# Editing a nanobody against a Myxococcota 2Fe-2S ferredoxin-type protein

The surface covered by this nanobody combined exposed charges, a tryptophan-bearing strand and a short helix. It belonged to a 2Fe-2S ferredoxin-type domain-containing protein from Myxococcota. All structures and binding outcomes described here were computed, and none was measured experimentally.

Target sequence: MTRPSAATIQFGRDFGALEVPVGTTLLAAAARAKAPLGNACRGQGVCRACAVRVVRGAELLDAPGELERRMQLDPGWRMACKTRVARGGQLQLWIPHWGGDLPCP

Starting nanobody: QVQLVESGGGLVQPGGSLRLSCVDSRSISDVDFINWYRQAPGKERELVAALLFFGNTNYADSVKGRFTISRDNAKNTVYLQMRDLKPEDTAVYYCNLISIRRSTYDPWGQGTQVTVSS

Modelled complex:
Amino acid sequence: MTRPSAATIQFGRDFGALEVPVGTTLLAAAARAKAPLGNACRGQGVCRACAVRVVRGAELLDAPGELERRMQLDPGWRMACKTRVARGGQLQLWIPHWGGDLPCP
Amino acid sequence: QVQLVESGGGLVQPGGSLRLSCVDSRSISDVDFINWYRQAPGKERELVAALLFFGNTNYADSVKGRFTISRDNAKNTVYLQMRDLKPEDTAVYYCNLISIRRSTYDPWGQGTQVTVSS
Repeated sequence: MTRPSAATIQFGRDFGALEVPVGTTLLAAAARAKAPLGNACRGQGVCRACAVRVVRGAELLDAPGELERRMQLDPGWRMACKTRVARGGQLQLWIPHWGGDLPCP
Repeated sequence: QVQLVESGGGLVQPGGSLRLSCVDSRSISDVDFINWYRQAPGKERELVAALLFFGNTNYADSVKGRFTISRDNAKNTVYLQMRDLKPEDTAVYYCNLISIRRSTYDPWGQGTQVTVSS
């Protein structure tokens, strides 16, 4: 059983692989990787500008809180401003305004 | 089967203007992300413009000041206004409409060709 205190995050197709400690929000991780992720509501959780698709590693993330659940996002989508890395491992994300195809479900 | 259709491309001289249009069977007021991409031969598809929440926009550096993304909810149409076109703008342009609620697949359309040559 592997229990690293950090996760490795890929933002889309090979963009900016980055190691971040447990507890890091996905929005903060994107900023460090210079991945173009929106934050129009500045992390207040009232818009979907920071939404990301979780391609792999959803189990490494904290559970959605009440505010995020009320957004009724499709499966596989998380609000990066309200989502934290909860465990170490390999995490792959996709960003909507990035130039790649949406991964198949 | 293509449900998203781009139009408005064509052949234009450098310095010219074109307005691209995008229509889809979905109401554009229900989509969450509205983007324009382009792909030149032998290159990867790249983001050109994004219409974000609260009217915010994002543009590729190569088109800032020349391209404007917009939407007209009454006509259910997304636009890309291109001005001061340059040969390097030659590409197939794709509209991309993404919904992250009430799941639908978001296929790419066929695109519309823009050719800028003297």

Residues are numbered sequentially along each chain, without an antibody numbering scheme. At the start, the binder's CDR1 reached target Arg48, Ala51, Pro96 and His97, CDR2 lay against the loop around Cys47, and CDR3 ran past Leu73, Asp74 and Trp77. Each candidate was compared with the parent sequence, the best design up to that point. Edited residues always belong to the binder.

## Phenylalanine 33 to leucine, serine 103 to threonine

In CDR1, Phe33 rested on target Ala51 and Pro96, while Ser103 in CDR3 hydrogen-bonded to target Asp74. The candidate was predicted to bind worse and was set aside. It could not be placed reliably on the target. Leucine may have lacked the flat face that suits packing against proline, although threonine could also have contributed.

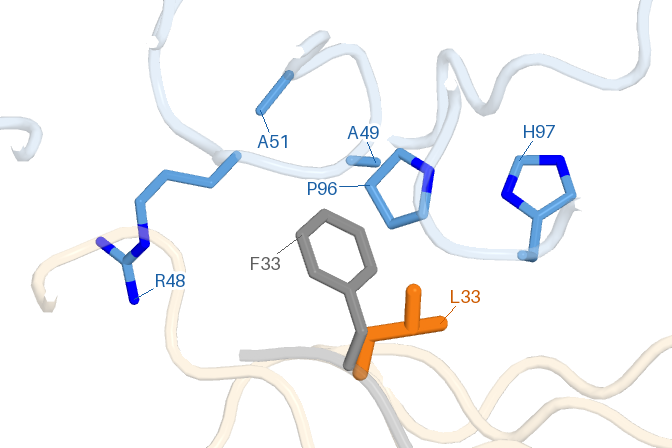
Phenylalanine 33 to leucine, overlaid on the parent pose near target Ala51 and Pro96, with the old side chain gray, the new one orange and target residues blue. Here and below, any dashes link polar atoms that lie close in one sampled model; the text counts only contacts that most of the models share.

## Phenylalanine 33 to arginine, isoleucine 100 to valine

Alongside Phe33, this candidate altered CDR3's Ile100, which touched target Arg48, Leu73 and Trp77 and made a backbone hydrogen bond with Asp74. The predicted effect was negative, and the binding geometry became uncertain. Valine was a conservative change, so the likelier cause was arginine's charge on the nonpolar patch beneath Phe33.

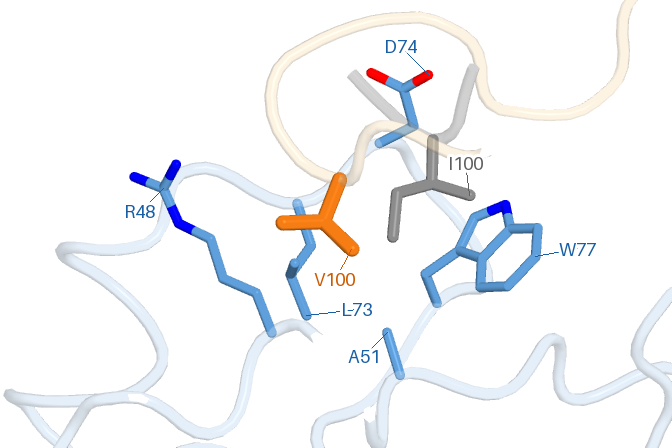
Isoleucine 100 to valine, among target Arg48, Leu73, Asp74 and Trp77.

## Phenylalanine 33 to glutamate, isoleucine 98 to tyrosine

Phe33 covered target Ala51 and Pro96, and Ile98 in CDR3 lay against target Trp77 and Trp94. These edits were expected to reduce affinity. No dependable complex emerged. Burying a carboxylate is costly, and tyrosine may have crowded the tryptophans.

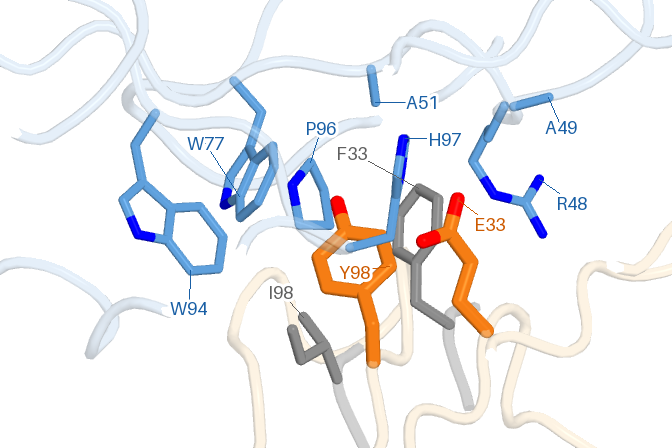
Phenylalanine 33 to glutamate and isoleucine 98 to tyrosine, overlaid on the parent pose near target Trp77, Trp94 and Pro96.

## Phenylalanine 33 to asparagine, phenylalanine 53 to threonine

This candidate replaced both the ring on target Pro96 and Phe53 of CDR2, which leaned on target Arg48 and Ala49. It was computed to be unfavorable, with no trustworthy placement. Loss of Phe33 was common to all the candidates so far, suggesting that its ring mattered, though it was never edited alone.

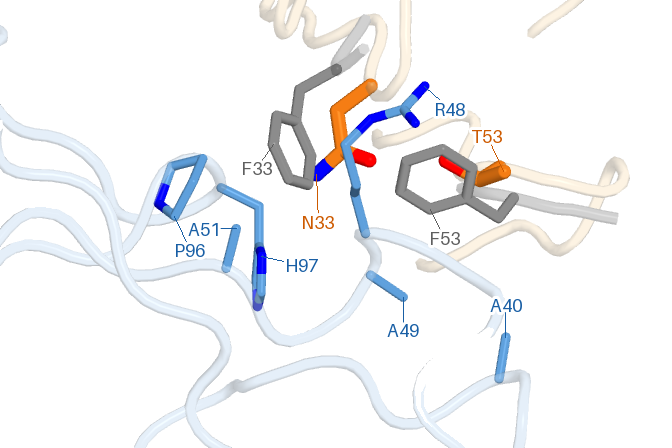
Phenylalanine 33 to asparagine and phenylalanine 53 to threonine, overlaid on the parent pose near target Arg48, Ala49 and Pro96.

## Arginine 102 to asparagine, threonine 104 to serine

In CDR3, Arg102 hydrogen-bonded through its backbone to target Asp74, and Thr104 had no consistent partner. The candidate was predicted to bind better and became the parent sequence. Asn102 kept the backbone bond, which needed no particular side chain, and Ser104 stayed free. Binder Ile98 lost its contact with target Trp94. These contacts did not explain the gain.

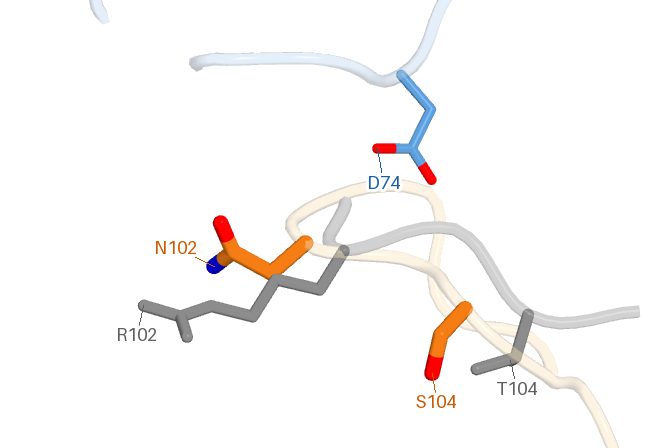
Arginine 102 to asparagine and threonine 104 to serine, near target Asp74.

## Aspartate 32 to asparagine, serine 99 to aspartate

Asp32 in CDR1 formed a salt bridge with target Arg48, while Ser99 in CDR3 only grazed target Asp74. Predicted binding was essentially unchanged, so the parent sequence stayed. Asn32 hydrogen-bonded to Arg48, apparently an adequate substitute, and Asp99 remained peripheral. Binder Ile98 regained target Trp94 as Phe53 lost target Ala49.

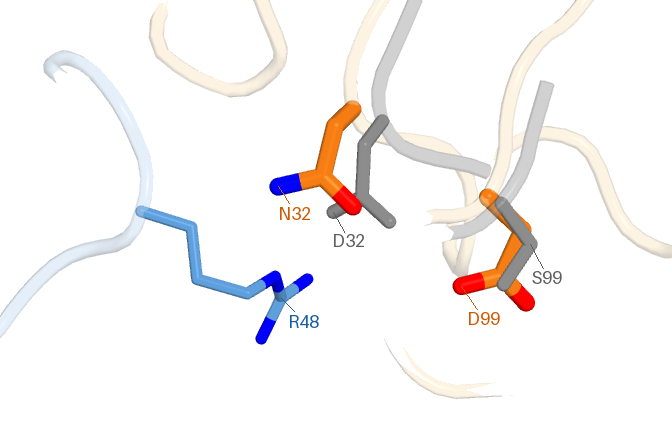
Aspartate 32 to asparagine and serine 99 to aspartate, with target Arg48.

## Serine 99 to tyrosine, isoleucine 100 to tyrosine

Ser99 had little contact, whereas Ile100 sat between target Arg48, Leu73 and Trp77. The pair was expected to hurt severely. The model found no convincing arrangement, perhaps because a large ring at the enclosed position 100 would push the neighboring backbone away from target Asp74.

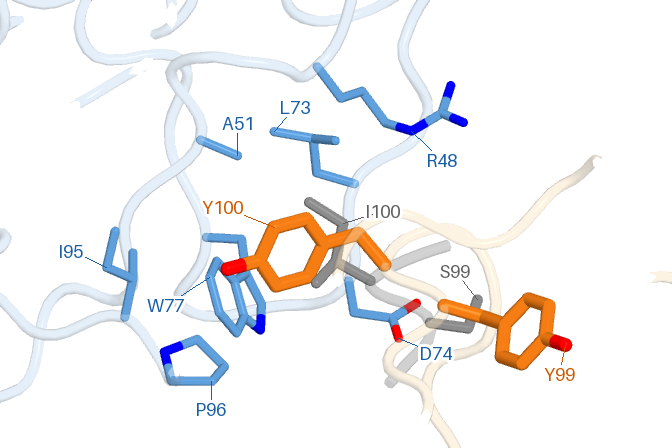
Serine 99 to tyrosine and isoleucine 100 to tyrosine, overlaid on the parent pose near target Arg48, Leu73 and Trp77.

## Phenylalanine 53 to alanine, serine 99 to glycine

Phe53 now rested on target Ala49, and Ser99 brushed target Asp74. The predicted effect was neutral, and neither edit was kept. Ala53 had no lasting contact and Gly99 remained marginal, while binder Asn58 settled against target His97 and Asp106 against target Leu102. Either the ring contributed little or these contacts made up for it.

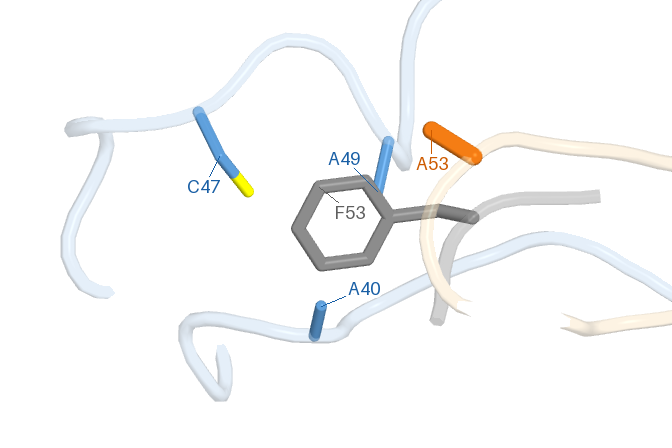
Phenylalanine 53 to alanine, beside target Ala40, Cys47 and Ala49.

## Aspartate 32 to glutamate, arginine 101 to lysine

Asp32 paired with target Arg48. Arg101 in CDR3 lay along target Arg48, Gln72 and Leu73, despite the nearby like charge. Although both edits preserved charge, they were expected to reduce affinity and were discarded. The complex was poorly defined. Glutamate's extra length or the loss of arginine's flat guanidinium group may have spoiled the fit.

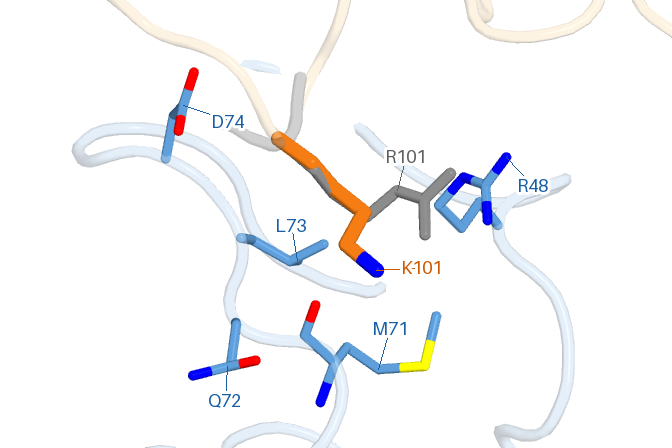
Arginine 101 to lysine, near target Arg48, Gln72 and Leu73.

## Phenylalanine 53 to leucine, asparagine 58 to threonine

In CDR2, Phe53 touched target Ala49 and Asn58 hydrogen-bonded to the backbone of target His97. The candidate was predicted to bind about as well as the parent sequence, which was retained. Leu53 only skimmed target Arg48 and Ala49, Thr58 traded the hydrogen bond for packing on His97, and binder Ile98 reached target Leu102. The small gains and losses seemingly balanced.

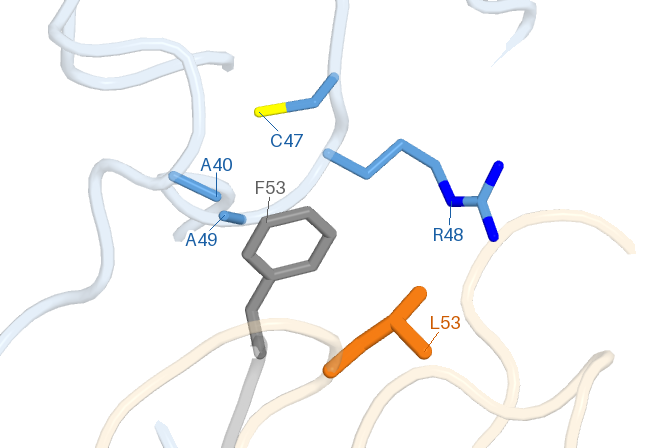
Phenylalanine 53 to leucine, beside target Arg48 and Ala49.

## Arginine 101 to glycine, asparagine 102 to methionine

Arg101 spanned target Arg48, Gln72 and Leu73, and the backbone of Asn102 bonded to target Asp74. This combination was computed to be strongly unfavorable and gave no reliable structure for the complex. Glycine would remove the like charge, but also the side-chain packing, and could loosen the loop. Methionine's share was unresolved.

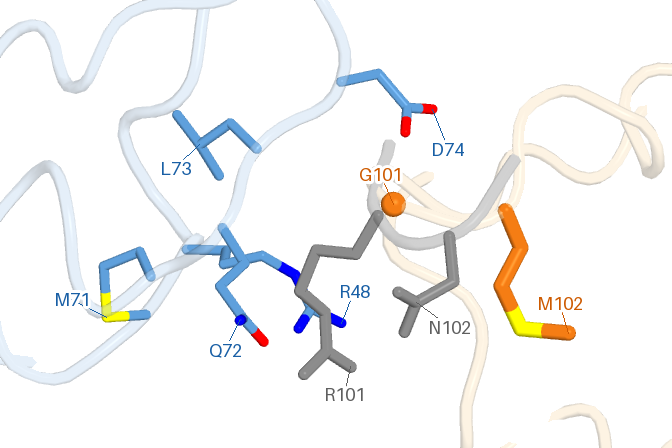
Arginine 101 to glycine and asparagine 102 to methionine, near target Arg48, Leu73 and Asp74.

## Asparagine 35 to serine, isoleucine 100 to valine

Asn35 in CDR1 pressed on target Pro96, and Ile100 contacted target Arg48, Leu73 and Trp77. The edits were expected to enhance affinity, and both entered the parent sequence. Ser35 drew back from Pro96. Val100 kept Arg48, Trp77 and the backbone bond to Asp74, but touched target Ala51 in place of Leu73. Binder Ile98 gained target Trp77, Trp94 and Leu102, suggesting that the smaller side chains let CDR3 seat more closely. This also pointed to Arg33 as the problem in the earlier valine candidate.

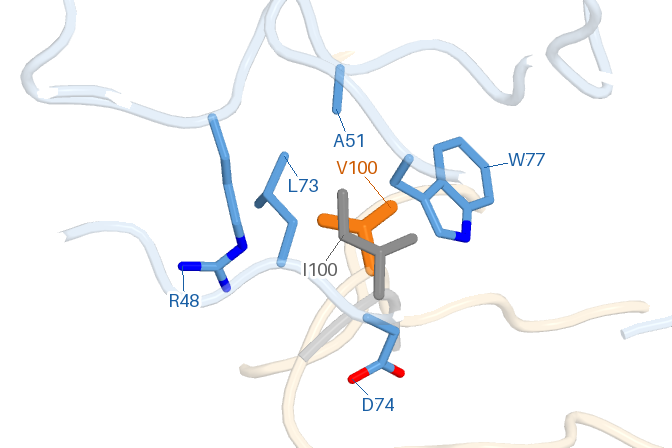
Isoleucine 100 to valine, among target Arg48, Ala51, Asp74 and Trp77.

## Phenylalanine 53 to leucine, aspartate 106 to methionine

Phe53 lay on target Ala49, while Asp106 in CDR3 hardly reached target Leu102. No appreciable change in binding was predicted, and the edits were dropped. Leu53 took over the Ala49 contact and Met106 found no stable partner. Position 53 again appeared not to require a ring.

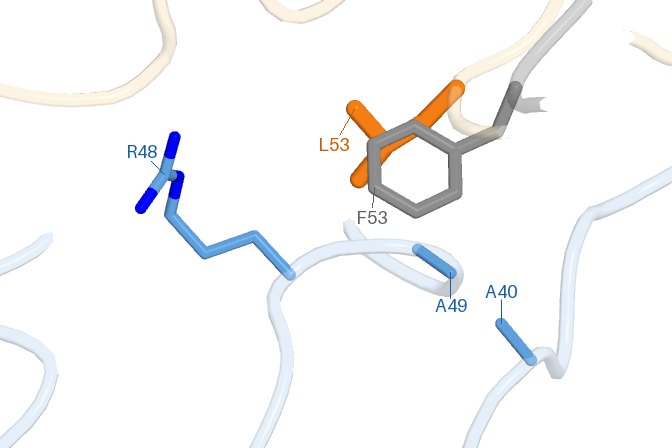
Phenylalanine 53 to leucine, near target Ala40, Arg48 and Ala49.

## Alanine 50 to valine, serine 99 to asparagine

Ala50 in CDR2 touched target His97, and Ser99 was in faint contact with target Asp74. The candidate was predicted to bind far better and became the parent sequence. Val50 covered both Pro96 and His97 of the target, and the binder's framework Leu47 joined it on Pro96. Asn99 merely brushed target Arg48, but binder Asp30 gained a salt bridge and a backbone hydrogen bond to that arginine. Binder Arg101 lost a hydrogen bond to the backbone of target Met71. Valine plausibly filled a gap against the helix, though the edits were not separated.

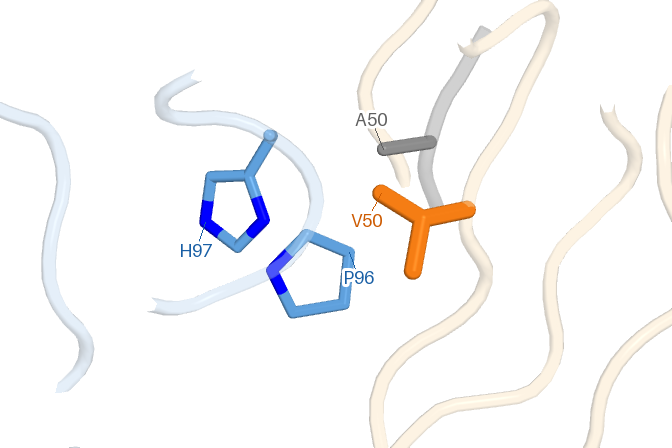
Alanine 50 to valine, against target Pro96 and His97.

## Leucine 52 to glutamine, asparagine 96 to tryptophan

Leu52 in CDR2 rested on target His97, and Asn96 in CDR3 lay just within reach of target Leu102. The predicted effect was negative, so the parent sequence stood. Gln52 hydrogen-bonded to the backbone of target Ala49, and Trp96 met target Trp94 and Leu102. Binder Phe33 gained target His97, while Ile98 lost target Leu102. The new interactions may not have repaid the nonpolar packing they displaced.

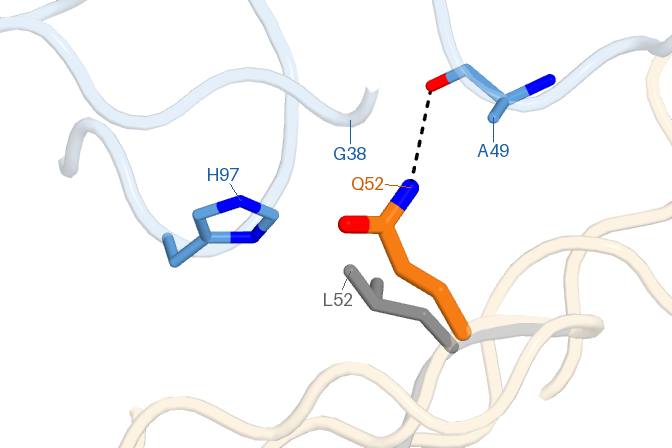
Leucine 52 to glutamine, near target Ala49 and His97.

## Isoleucine 98 to leucine, valine 100 to tyrosine

Ile98 nestled against target Trp77, Trp94 and Leu102, and Val100 against target Arg48, Ala51, Leu73 and Trp77. The candidate was predicted to bind much worse and was rejected. Its position on the target was unresolved. Both candidates carrying Tyr100 had fared very poorly, consistent with a tight pocket, though leucine's different branching might have added to the loss.

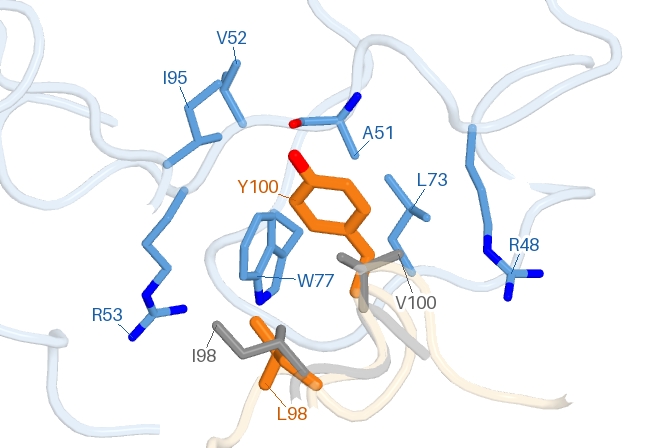
Isoleucine 98 to leucine and valine 100 to tyrosine, overlaid on the parent pose near target Ala51, Leu73 and Trp77.

## Aspartate 30 to asparagine, valine 50 to alanine

Asp30 in CDR1 held target Arg48 by a salt bridge and a backbone hydrogen bond, while Val50 covered target Pro96 and His97. These edits were expected to reduce affinity sharply and were not kept. Asn30 scarcely touched Arg48, and Ala50 retained only His97. Binder Leu47 lost Pro96, and Phe53 replaced Phe54 on target Ala49. Key contacts gained alongside Val50 had disappeared, supporting their importance without showing which edit cost more.

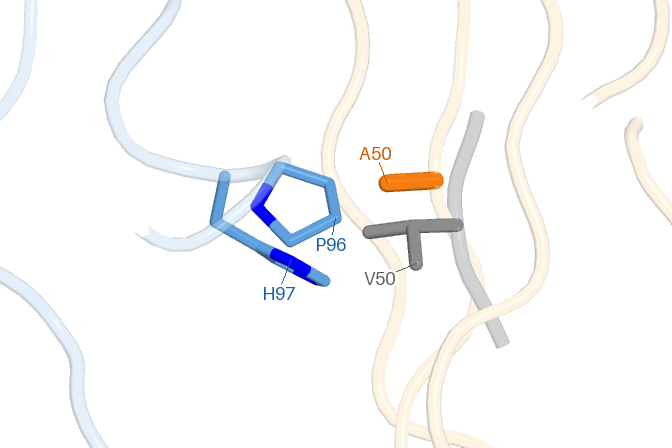
Valine 50 to alanine, beside target Pro96 and His97.

## What the predictions favor on this target

The best design carried Ser35, Val50, Asn99, Val100, Asn102 and Ser104. It was predicted to bind far better than the starting nanobody, with a confidently modelled interface.

Final sequence: QVQLVESGGGLVQPGGSLRLSCVDSRSISDVDFISWYRQAPGKERELVAVLLFFGNTNYADSVKGRFTISRDNAKNTVYLQMRDLKPEDTAVYYCNLINVRNSSYDPWGQGTQVTVSS

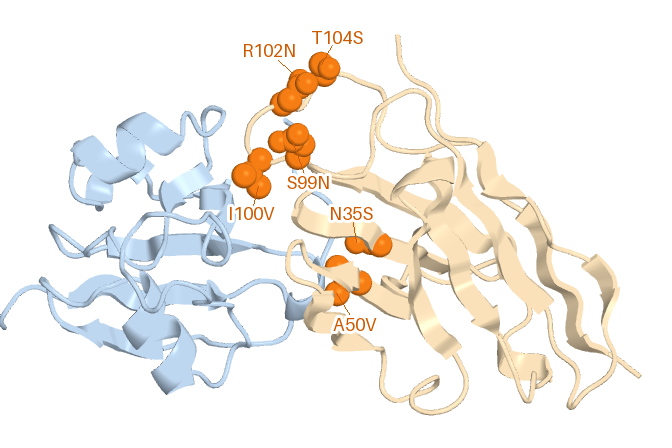
The final complex, with the target pale blue, the binder pale orange and side chains that differ from the start as orange spheres.

The predictions favored nonpolar cover over target Pro96 and His97, supplied by binder Phe33, Leu47, Val50 and Leu52, with an aromatic ring at 33 and valine at 50. Around target Trp77 they favored compact, branched side chains, with Ile98 reaching Trp94 and Leu102, and Val100 fitting beside Ala51. Binder Phe54 covered target Ala40, Cys47 and Ala49, but was never varied.

The favored polar arrangement placed binder Asp30 and Asp32 at target Arg48, although asparagine appeared acceptable at 32. The Val100 backbone and Ser103 hydrogen-bonded to target Asp74, while Arg101 lay on target Gln72 and Leu73. Positions 53 and 106 seemed tolerant, and 99 accepted several small residues.

The predictions argued against replacing Phe33 or Arg101, introducing tyrosine at 98 or 100, and giving up packing on the helix or the Asp30 salt bridge. Because every candidate carried paired edits, each of these preferences remains an inference.